# Mutational analysis of a minibinder against a putative restriction endonuclease domain

The target is a putative restriction endonuclease domain-containing protein from Sulfoacidibacillus ferrooxidans: MAAVNPEDLERYEMIEGVVYDMSPSPSEGHQRATTAIGSLFFSAFKGQCRTYVSPFDVWPTGDTKDAYVQPDVTVICNANKITHDGCVGAPDLVVEVLSPSTAGKDRKAKLHLYQRSGVREYWIVDPVMRTVEVFSIDQNIFGPAETYAAGEDEFVPVGIKEGLQISLGDIFN

The starting design is a 73-residue minibinder: MVKFSERARRFLFNMSEFAMYIDDDDDYQAMYEILYLLRTGELTDEEAERRMRELGERVGPEFEELFERVMGR

This is the structural model for those sequences.
């Protein structure tokens, strides 16, 4: 068996030098949630921040040997971080929409990565559970998630933009 | 999807914290399945509690301590 080489993968992520194969295609629910959030954020942040949907390359620590990710949705309010090739430095808000193969990585490795990189707000979106877990930075540490669930809550507040909230029905229906 | 019971909300509100104590992908998937079945109403609160406790015995003491804290509130 040859060793896994990122140049042999159609899509990959790298966190602390560990390479993850991201080639499996996302489900319909994953795509629908990603599309909804990306569209809603694009509209809401227009004129203030740039919104991107995957694939979009992000080096959140600024060190290409440390981490390389392609978040499902990325909001960047400091244009100096945007290059021709993607984002170098921490985005303001990152959304990861879970799939079965990535769920543990999204809850542990990426939480730590985004915290130490300085991401202000991190969303874990579960299209199967129909939940949104929101982590917000406070004194360089993410606090416990605020969890929002379809059927229980109607809206998710977007902490980096005062007064903005997103309908859970729009995300999951 | 059924409306959450109080027990289901406690588990879901703490899902990311439980996940921090799980290193094994199979254990993570076991927790996820328990919570999904609870979410859909296919598992009673009592059975979900039992399975989460059994999982904690496999995962370790930090998970078990969190579980008892969640169940005590």
């Amino acid at each position: 068996m040859a060793a896994v080489n990122p140049e042999d993968l159609e899509r990959y992520e790298m966190i602390e030098g560990v390479v993850y194969d991201m080639s499996p295609s996302p489900s319909e629910g994953h795509q629908r949630a990603t599309t909804a959030i990306g569209s809603l954020f694009f509209s809401a942040f227009k004129g203030q921040c740039r919104t991107y949907v995957s694939p979009f390359d992000v080096w959140p620590t600024g060190d290409t040997k440390d981490a390389y990710v392609q978040p499902d949705v990325t909001v960047i309010c400091n244009a100096n971080k945007i290059t021709h090739d993607g984002c170098v430095g921490a985005p303001d808000l990152v959304v990861e929409v879970l799939s079965p193969s990535t769920a543990g990585k999204d809850r542990k490795a990426k939480l730590h990565l985004y915290q130490r990189s300085g991401v202000r707000e991190y969303w874990i979106v579960d299209p199967v559970m129909r939940t949104v877990e929101v982590f917000s930075i406070d004194q360089n540490i993410f606090g416990p998630a605020e969890t929002y669930a379809a059927g229980e809550d109607e809206f998710v507040p977007v902490g980096i933009k005062e007064g903005l909230q997103i309908s859970l029905g729009d995300i999951f229906n | 999807m059924v409306k959450f019971s109080e027990r289901a909300r406690r588990f879901l509100f703490n899902m990311s914290e439980f996940a921090m104590y799980i290193d094994d992908d199979d254990d993570y998937q076991a927790m996820y399945e328990i919570l999904y079945l609870l979410r859909t109403g296919e598992l009673t609160d009592e059975e979900a509690e039992r399975r989460m406790r059994e999982l904690g015995e496999r995962v370790g003491p930090e998970f078990e301590e969190l579980f008892e804290r969640v169940m005590g509130r």

The site spans a target helix bearing Gly104, Lys105, Arg107 and Lys108, strands bearing Asp126, Glu133, Phe135 and Thr147, and loops bearing Val128, Met129 and Glu152. The binder meets it with its first two helices and nearby loops. Below, residues numbered above 100 belong to the target and all others to the binder.

All structures and binding effects described here are predicted by computation, and none is measured in a laboratory. Each mutant is made from, and compared with, the best design so far, called the template.

1. Phe4 to Ser is combined with Asp25 to Glu. Phe4, in the opening loop, rests against target Ala149 and Glu152 and hydrogen-bonds to the latter through its backbone, while Asp25 in helix 2 has no stable contact. Predicted affinity is higher, and this mutant becomes the template. Ser4 makes no lasting contact, but Glu25 lies against Ala103 and hydrogen-bonds to the backbone of Gly104 and Lys105. The longer side chain plausibly brings its carboxylate to the start of the target helix, although neither mutation is tested alone.

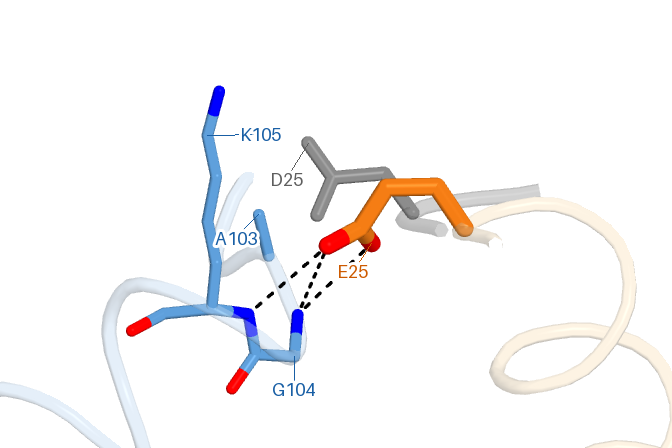
Asp25 to Glu, with the old side chain in gray, the new one in orange, and target Ala103, Gly104 and Lys105 in blue. Throughout, dashed lines are the polar contacts of just the one model drawn; some don't hold up in repeat predictions, and the text doesn't count them.

2. Glu25 to Ile and Gln29 to Val both alter helix 2, where Glu25 bonds to the target backbone and Gln29 grazes Thr102. The mutant has much lower predicted affinity. Neither new residue holds a contact with the target. Ile cannot accept hydrogen bonds through its side chain, a likely cause, though Val29 may contribute and both β-branched residues may strain the helix.

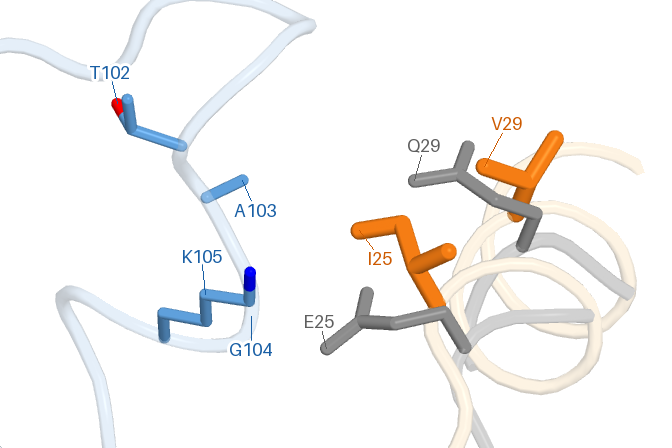
Glu25 to Ile and Gln29 to Val, with target Thr102, Ala103, Gly104 and Lys105.

3. Asn14 to Tyr changes a helix 1 residue that has no persistent target contact. Predicted affinity is lower. Tyr14 also finds no partner. Elsewhere, Met20 loses its packing against target Lys108 and His112, and Tyr28 replaces Glu25 against Ala103. The effect may be indirect, as contacts at position 14 do not explain it.

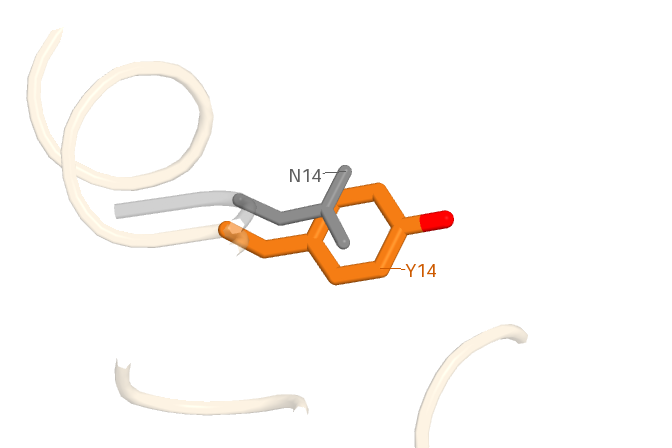
Asn14 to Tyr, with no target residue near enough to be drawn.

4. Tyr32 to His is paired with Tyr36 to Asp in helix 2. Tyr32 hydrogen-bonds to target Asp126 and leans on Met129, while Tyr36 covers Val128 and Met129. Together the mutations give much lower predicted affinity. His32 keeps the Asp126 bond, but Asp36 touches only Met129, and binder Arg39 loses its bonds to the Arg130 and Ala150 backbone. A short, charged side chain probably suits this hydrophobic patch poorly, although the pair does not separate the two effects.

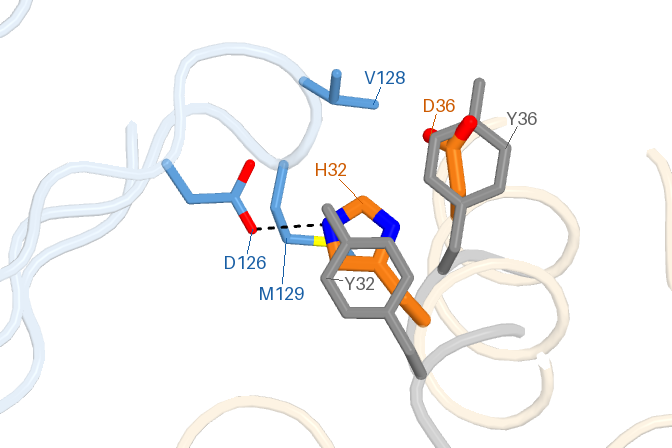
Tyr32 to His and Tyr36 to Asp, with target Asp126, Val128 and Met129.

5. Tyr32 to Phe removes the hydroxyl from the residue that bonds to target Asp126. Predicted affinity is far lower. Phe32 sits against Val128 and Met129 without that bond, and the backbone bond to Lys108 shifts from binder Ile22 to Met20. Aromatic packing alone appears insufficient beside a carboxylate that favors a hydrogen-bond donor.

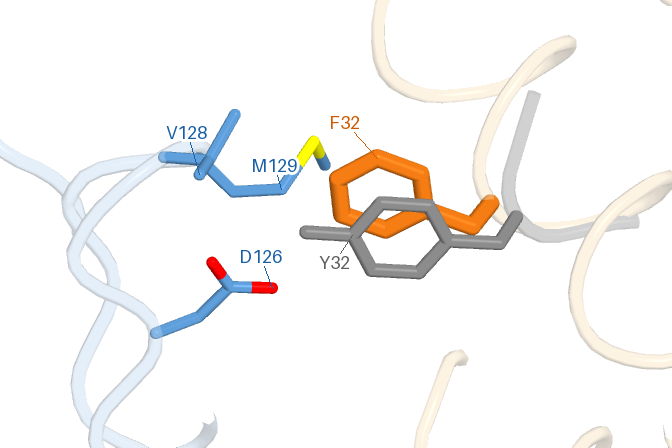
Tyr32 to Phe beside target Asp126, Val128 and Met129.

6. Tyr32 to His, now alone, again replaces the ring that contacts target Asp126 and Met129. The result is lower predicted affinity. His32 bonds to Asp126 and contacts Val128 and Met129, but no longer packs against Asp126. The loss is milder than with Phe, suggesting that a donor matters and that Tyr places it better. It is also milder than in mutant 4, which implicates Asp36 there.

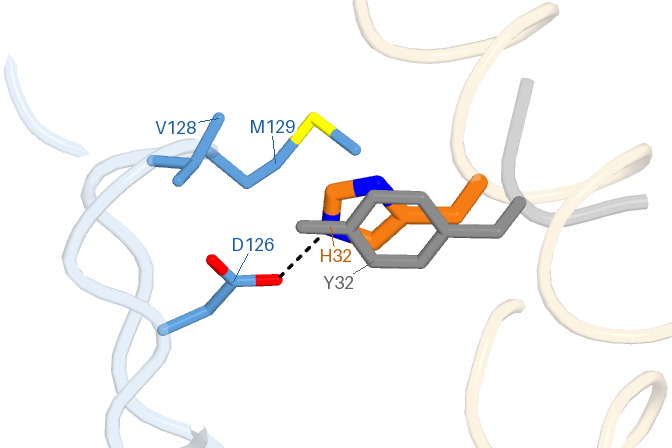
Tyr32 to His beside target Asp126, Val128 and Met129.

7. Arg39 to Met replaces a helix 2 residue that rests on target Met129 and hydrogen-bonds to the backbone of Met129, Arg130 and Ala150. Predicted affinity is much lower. Met39 has no stable contact, although binder Leu35 now packs against Met129. The guanidinium group probably bridges the target's backbone carbonyls, which a Met side chain cannot do.

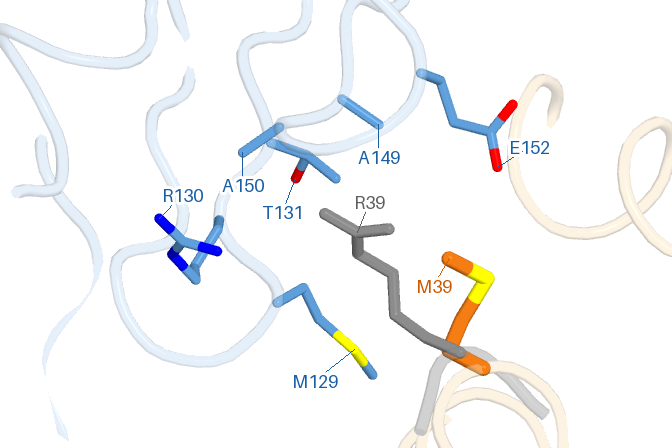
Arg39 to Met, with target residues including Met129, Arg130, Ala150 and Glu152.

8. Ser16 to Ile alters a helix 1 residue that hydrogen-bonds to target Arg107 and Glu133 and lies against Phe135. This mutant's predicted affinity is far lower. Ile16 retains only the Phe135 contact. A bulky nonpolar group likely deprives the charged residues of a partner, and it may also hold the binder backbone away from Glu133.

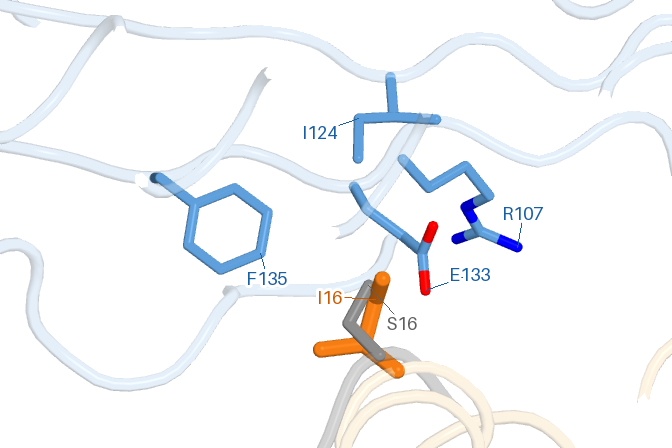
Ser16 to Ile among target Arg107, Ile124, Glu133 and Phe135.

9. Leu35 to Gln accompanies Arg39 to Tyr. Leu35 in helix 2 only brushes target Met129, whereas Arg39 bonds to the surrounding target backbone. Predicted affinity is much lower. Gln35 remains peripheral, and Tyr39 packs against Met129 without the hydrogen bonds. Their loss is the likely cause, in line with mutant 7, though an effect of Gln35 is not excluded.

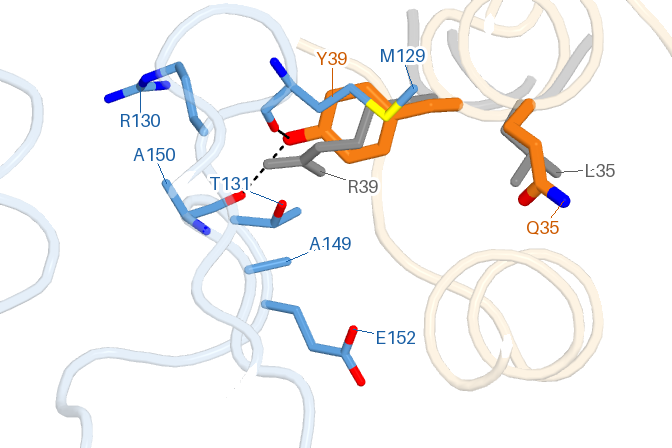
Arg39 to Tyr and Leu35 to Gln, with target residues including Met129, Arg130 and Ala150.

10. Ala19 to Ser adds a hydroxyl to a helix 1 residue in light contact with target Arg107 and Lys108. Predicted affinity is essentially unchanged, and the template keeps Ala. Ser19 makes the same marginal contacts, so the hydroxyl seems to fit without finding a partner.

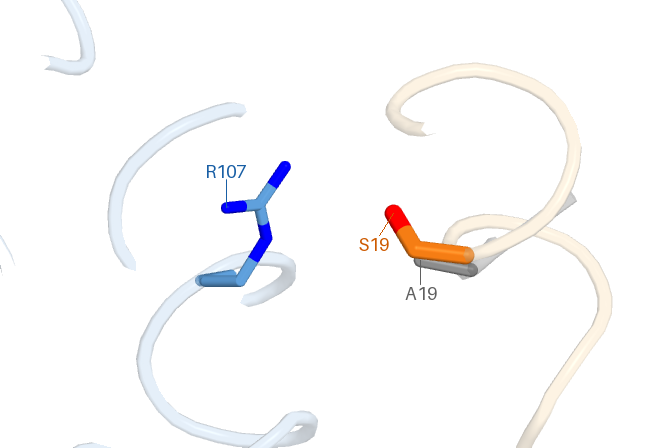
Ala19 to Ser next to target Arg107.

11. Asp23 to Ile changes the loop between helices 1 and 2, where Asp23 forms a salt bridge with target Lys108. Predicted affinity is lower than the template's. Ile23 only skims Lys108, and nearby Glu25 loses its Ala103 contact and Gly104 bond. The charge pair probably both attracts the target and helps position the start of helix 2.

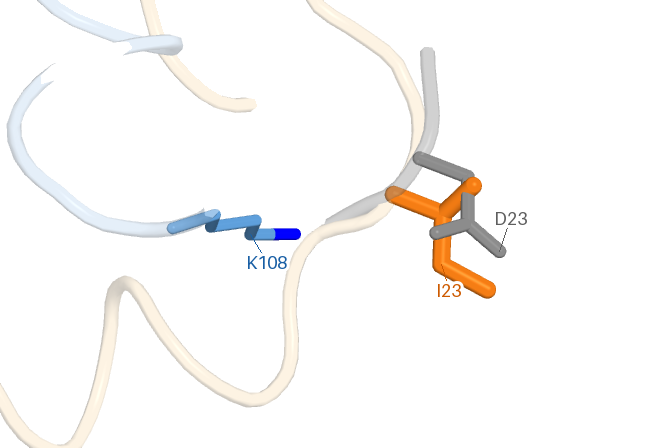
Asp23 to Ile next to target Lys108.

12. Tyr36 to Trp and Arg39 to Ala are made together. Tyr36 covers target Val128 and Met129, and Arg39 bonds to the adjacent target backbone. Predicted affinity is far lower. The mutant cannot be placed reliably on the target, so its contacts are unknown. Loss of Arg39 would fit mutants 7 and 9, but the larger Trp may also interfere.

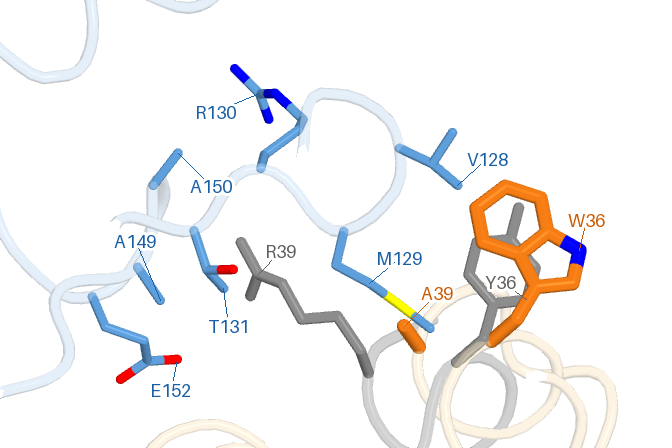
Arg39 to Ala and Tyr36 to Trp, with target residues including Val128, Met129, Arg130 and Ala150.

13. Ala19 to Gly is combined with Tyr28 to Ala. Ala19 lightly touches target Arg107 and Lys108, and Tyr28 in helix 2 lies against Gly104 and Arg107. The pair gives much lower predicted affinity. The bound arrangement is too uncertain for contacts to be read. Removing the ring may leave a gap, and Gly may loosen helix 1, but neither effect is isolated.

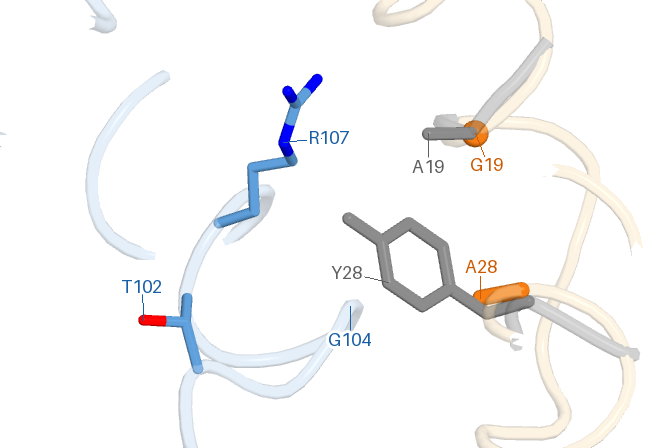
Tyr28 to Ala and Ala19 to Gly, laid onto the template's pose, with target Thr102, Gly104 and Arg107.

14. Leu12 to Lys alters a helix 1 residue in marginal contact with target Met129 and Thr147. Predicted affinity is lower. Lys12 just reaches Glu152 and forms no salt bridge. These faint contacts explain little, although a charge may be costly at a partly sheltered position.

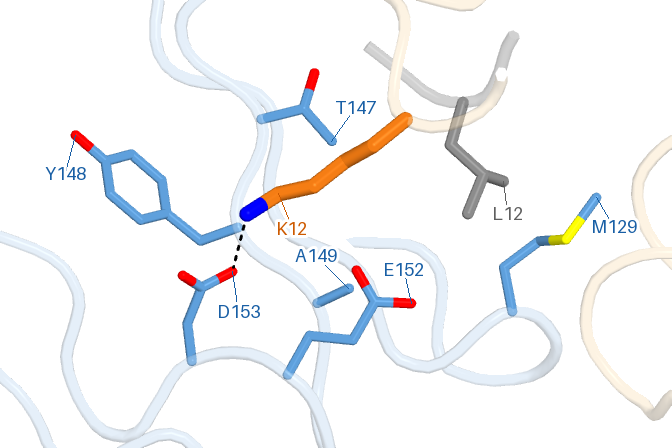
Leu12 to Lys, with target residues including Met129, Thr147 and Glu152.

15. Phe13 to Asn replaces a helix 1 ring that rests on target Thr147. Predicted affinity is higher, and Asn13 joins Ser4 and Glu25 in the template. Asn13 itself only grazes Ala145 and Thr147. However, binder Arg9 gains a hydrogen bond to the Thr147 backbone, Met1 meets Met129, and the Met20 backbone bonds to Lys108. The smaller, polar residue may let its neighbors settle better against the target.

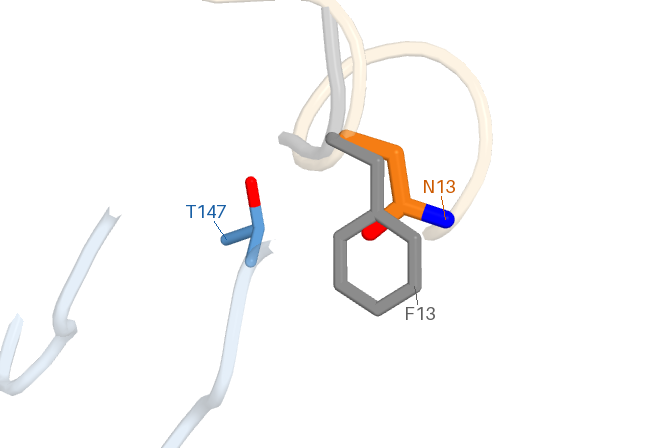
Phe13 to Asn next to target Thr147.

16. Glu25 to Met exchanges the residue that contacts target Ala103 and bonds to the Gly104 and Lys105 backbone. The mutant has lower predicted affinity. Met25 holds no contact, and new packing by binder Leu12, Met15 and Ala19 apparently does not compensate. Taken with Asp and Ile at this position, the result suggests that both reach and a carboxylate are needed.

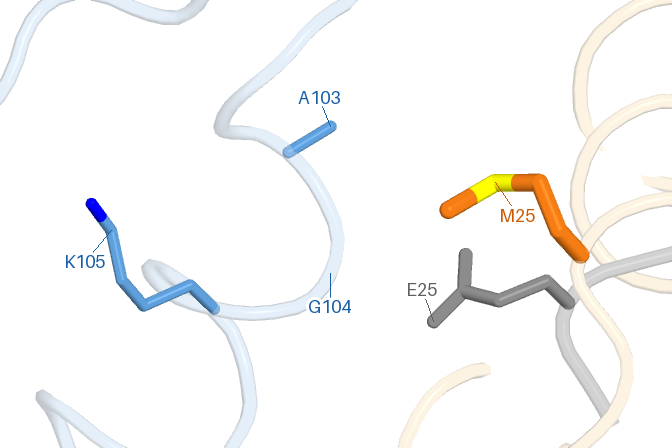
Glu25 to Met, with target Ala103, Gly104 and Lys105.

17. Met15 to Lys and Ser16 to Glu change adjacent residues of helix 1. Met15 lies against target Met129, while Ser16 bonds to Arg107 and Glu133 and touches Phe135. Predicted affinity is lower. Salt bridges form from Lys15 to Glu133 and from Glu16 to Arg107, but Glu16 also sits close to the like-charged Glu133. That repulsion and the lost Ser bonds may outweigh the new pairs, though the share due to Lys15 is unknown.

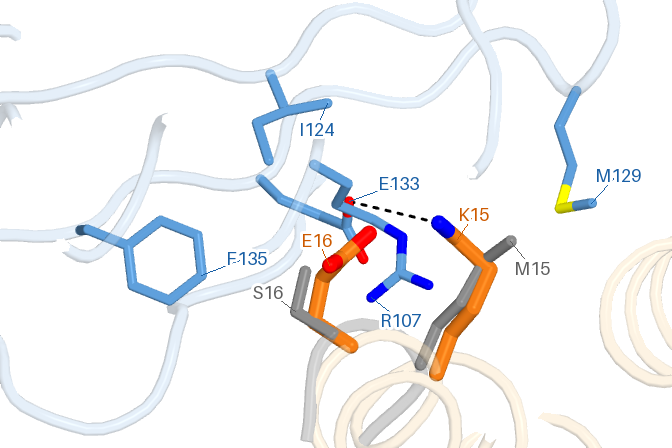
Ser16 to Glu and Met15 to Lys, with target Arg107, Ile124, Met129, Glu133 and Phe135.

The best design is mutant 15, which carries Phe4 to Ser, Phe13 to Asn and Asp25 to Glu and has much higher predicted affinity than the starting design. Its sequence is: MVKSSERARRFLNNMSEFAMYIDDEDDYQAMYEILYLLRTGELTDEEAERRMRELGERVGPEFEELFERVMGR

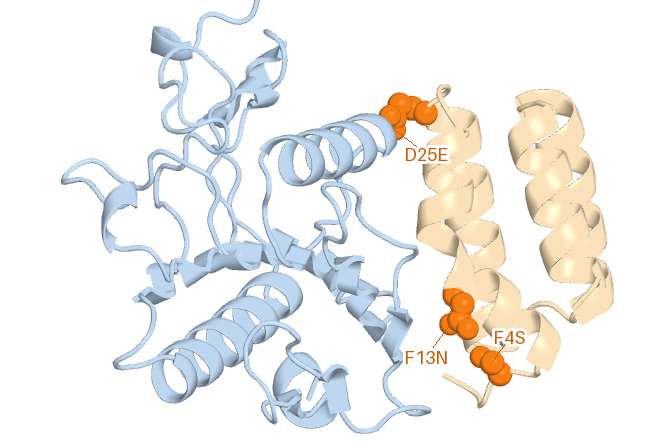
The final complex, with the target in pale blue, the binder in pale orange, and side chains that differ from the start as orange spheres.

Against this target, the predictions favor well-placed polar groups, several of them bonded to the target backbone. Along the target helix, they favor Glu at binder position 25 for the Gly104 and Lys105 backbone and Asp at 23 for Lys108. A small hydrogen-bonding residue, Ser, suits position 16 between Arg107 and Glu133. Around Met129, they favor Tyr at 32, with its hydroxyl on Asp126, and Arg at 39, which bonds to the target backbone and in the final model also pairs with Glu152.

Tyr28 and Tyr36 appear to supply useful aromatic packing, though both are changed only in double mutants. Position 13 fares better with Asn than Phe, and position 19 accepts Ala or Ser. In the final model, Ser4 hydrogen-bonds to target Glu152, and Arg9, which is never mutated, forms salt bridges with Glu152 and Asp153.

The predictions disfavor nonpolar replacements at binder positions 16, 23, 25, 32 and 39, as well as Lys at 12 and Tyr at 14. With less certainty, they also disfavor acidic residues at 16, beside target Glu133, and at 36, over the hydrophobic Val128 and Met129.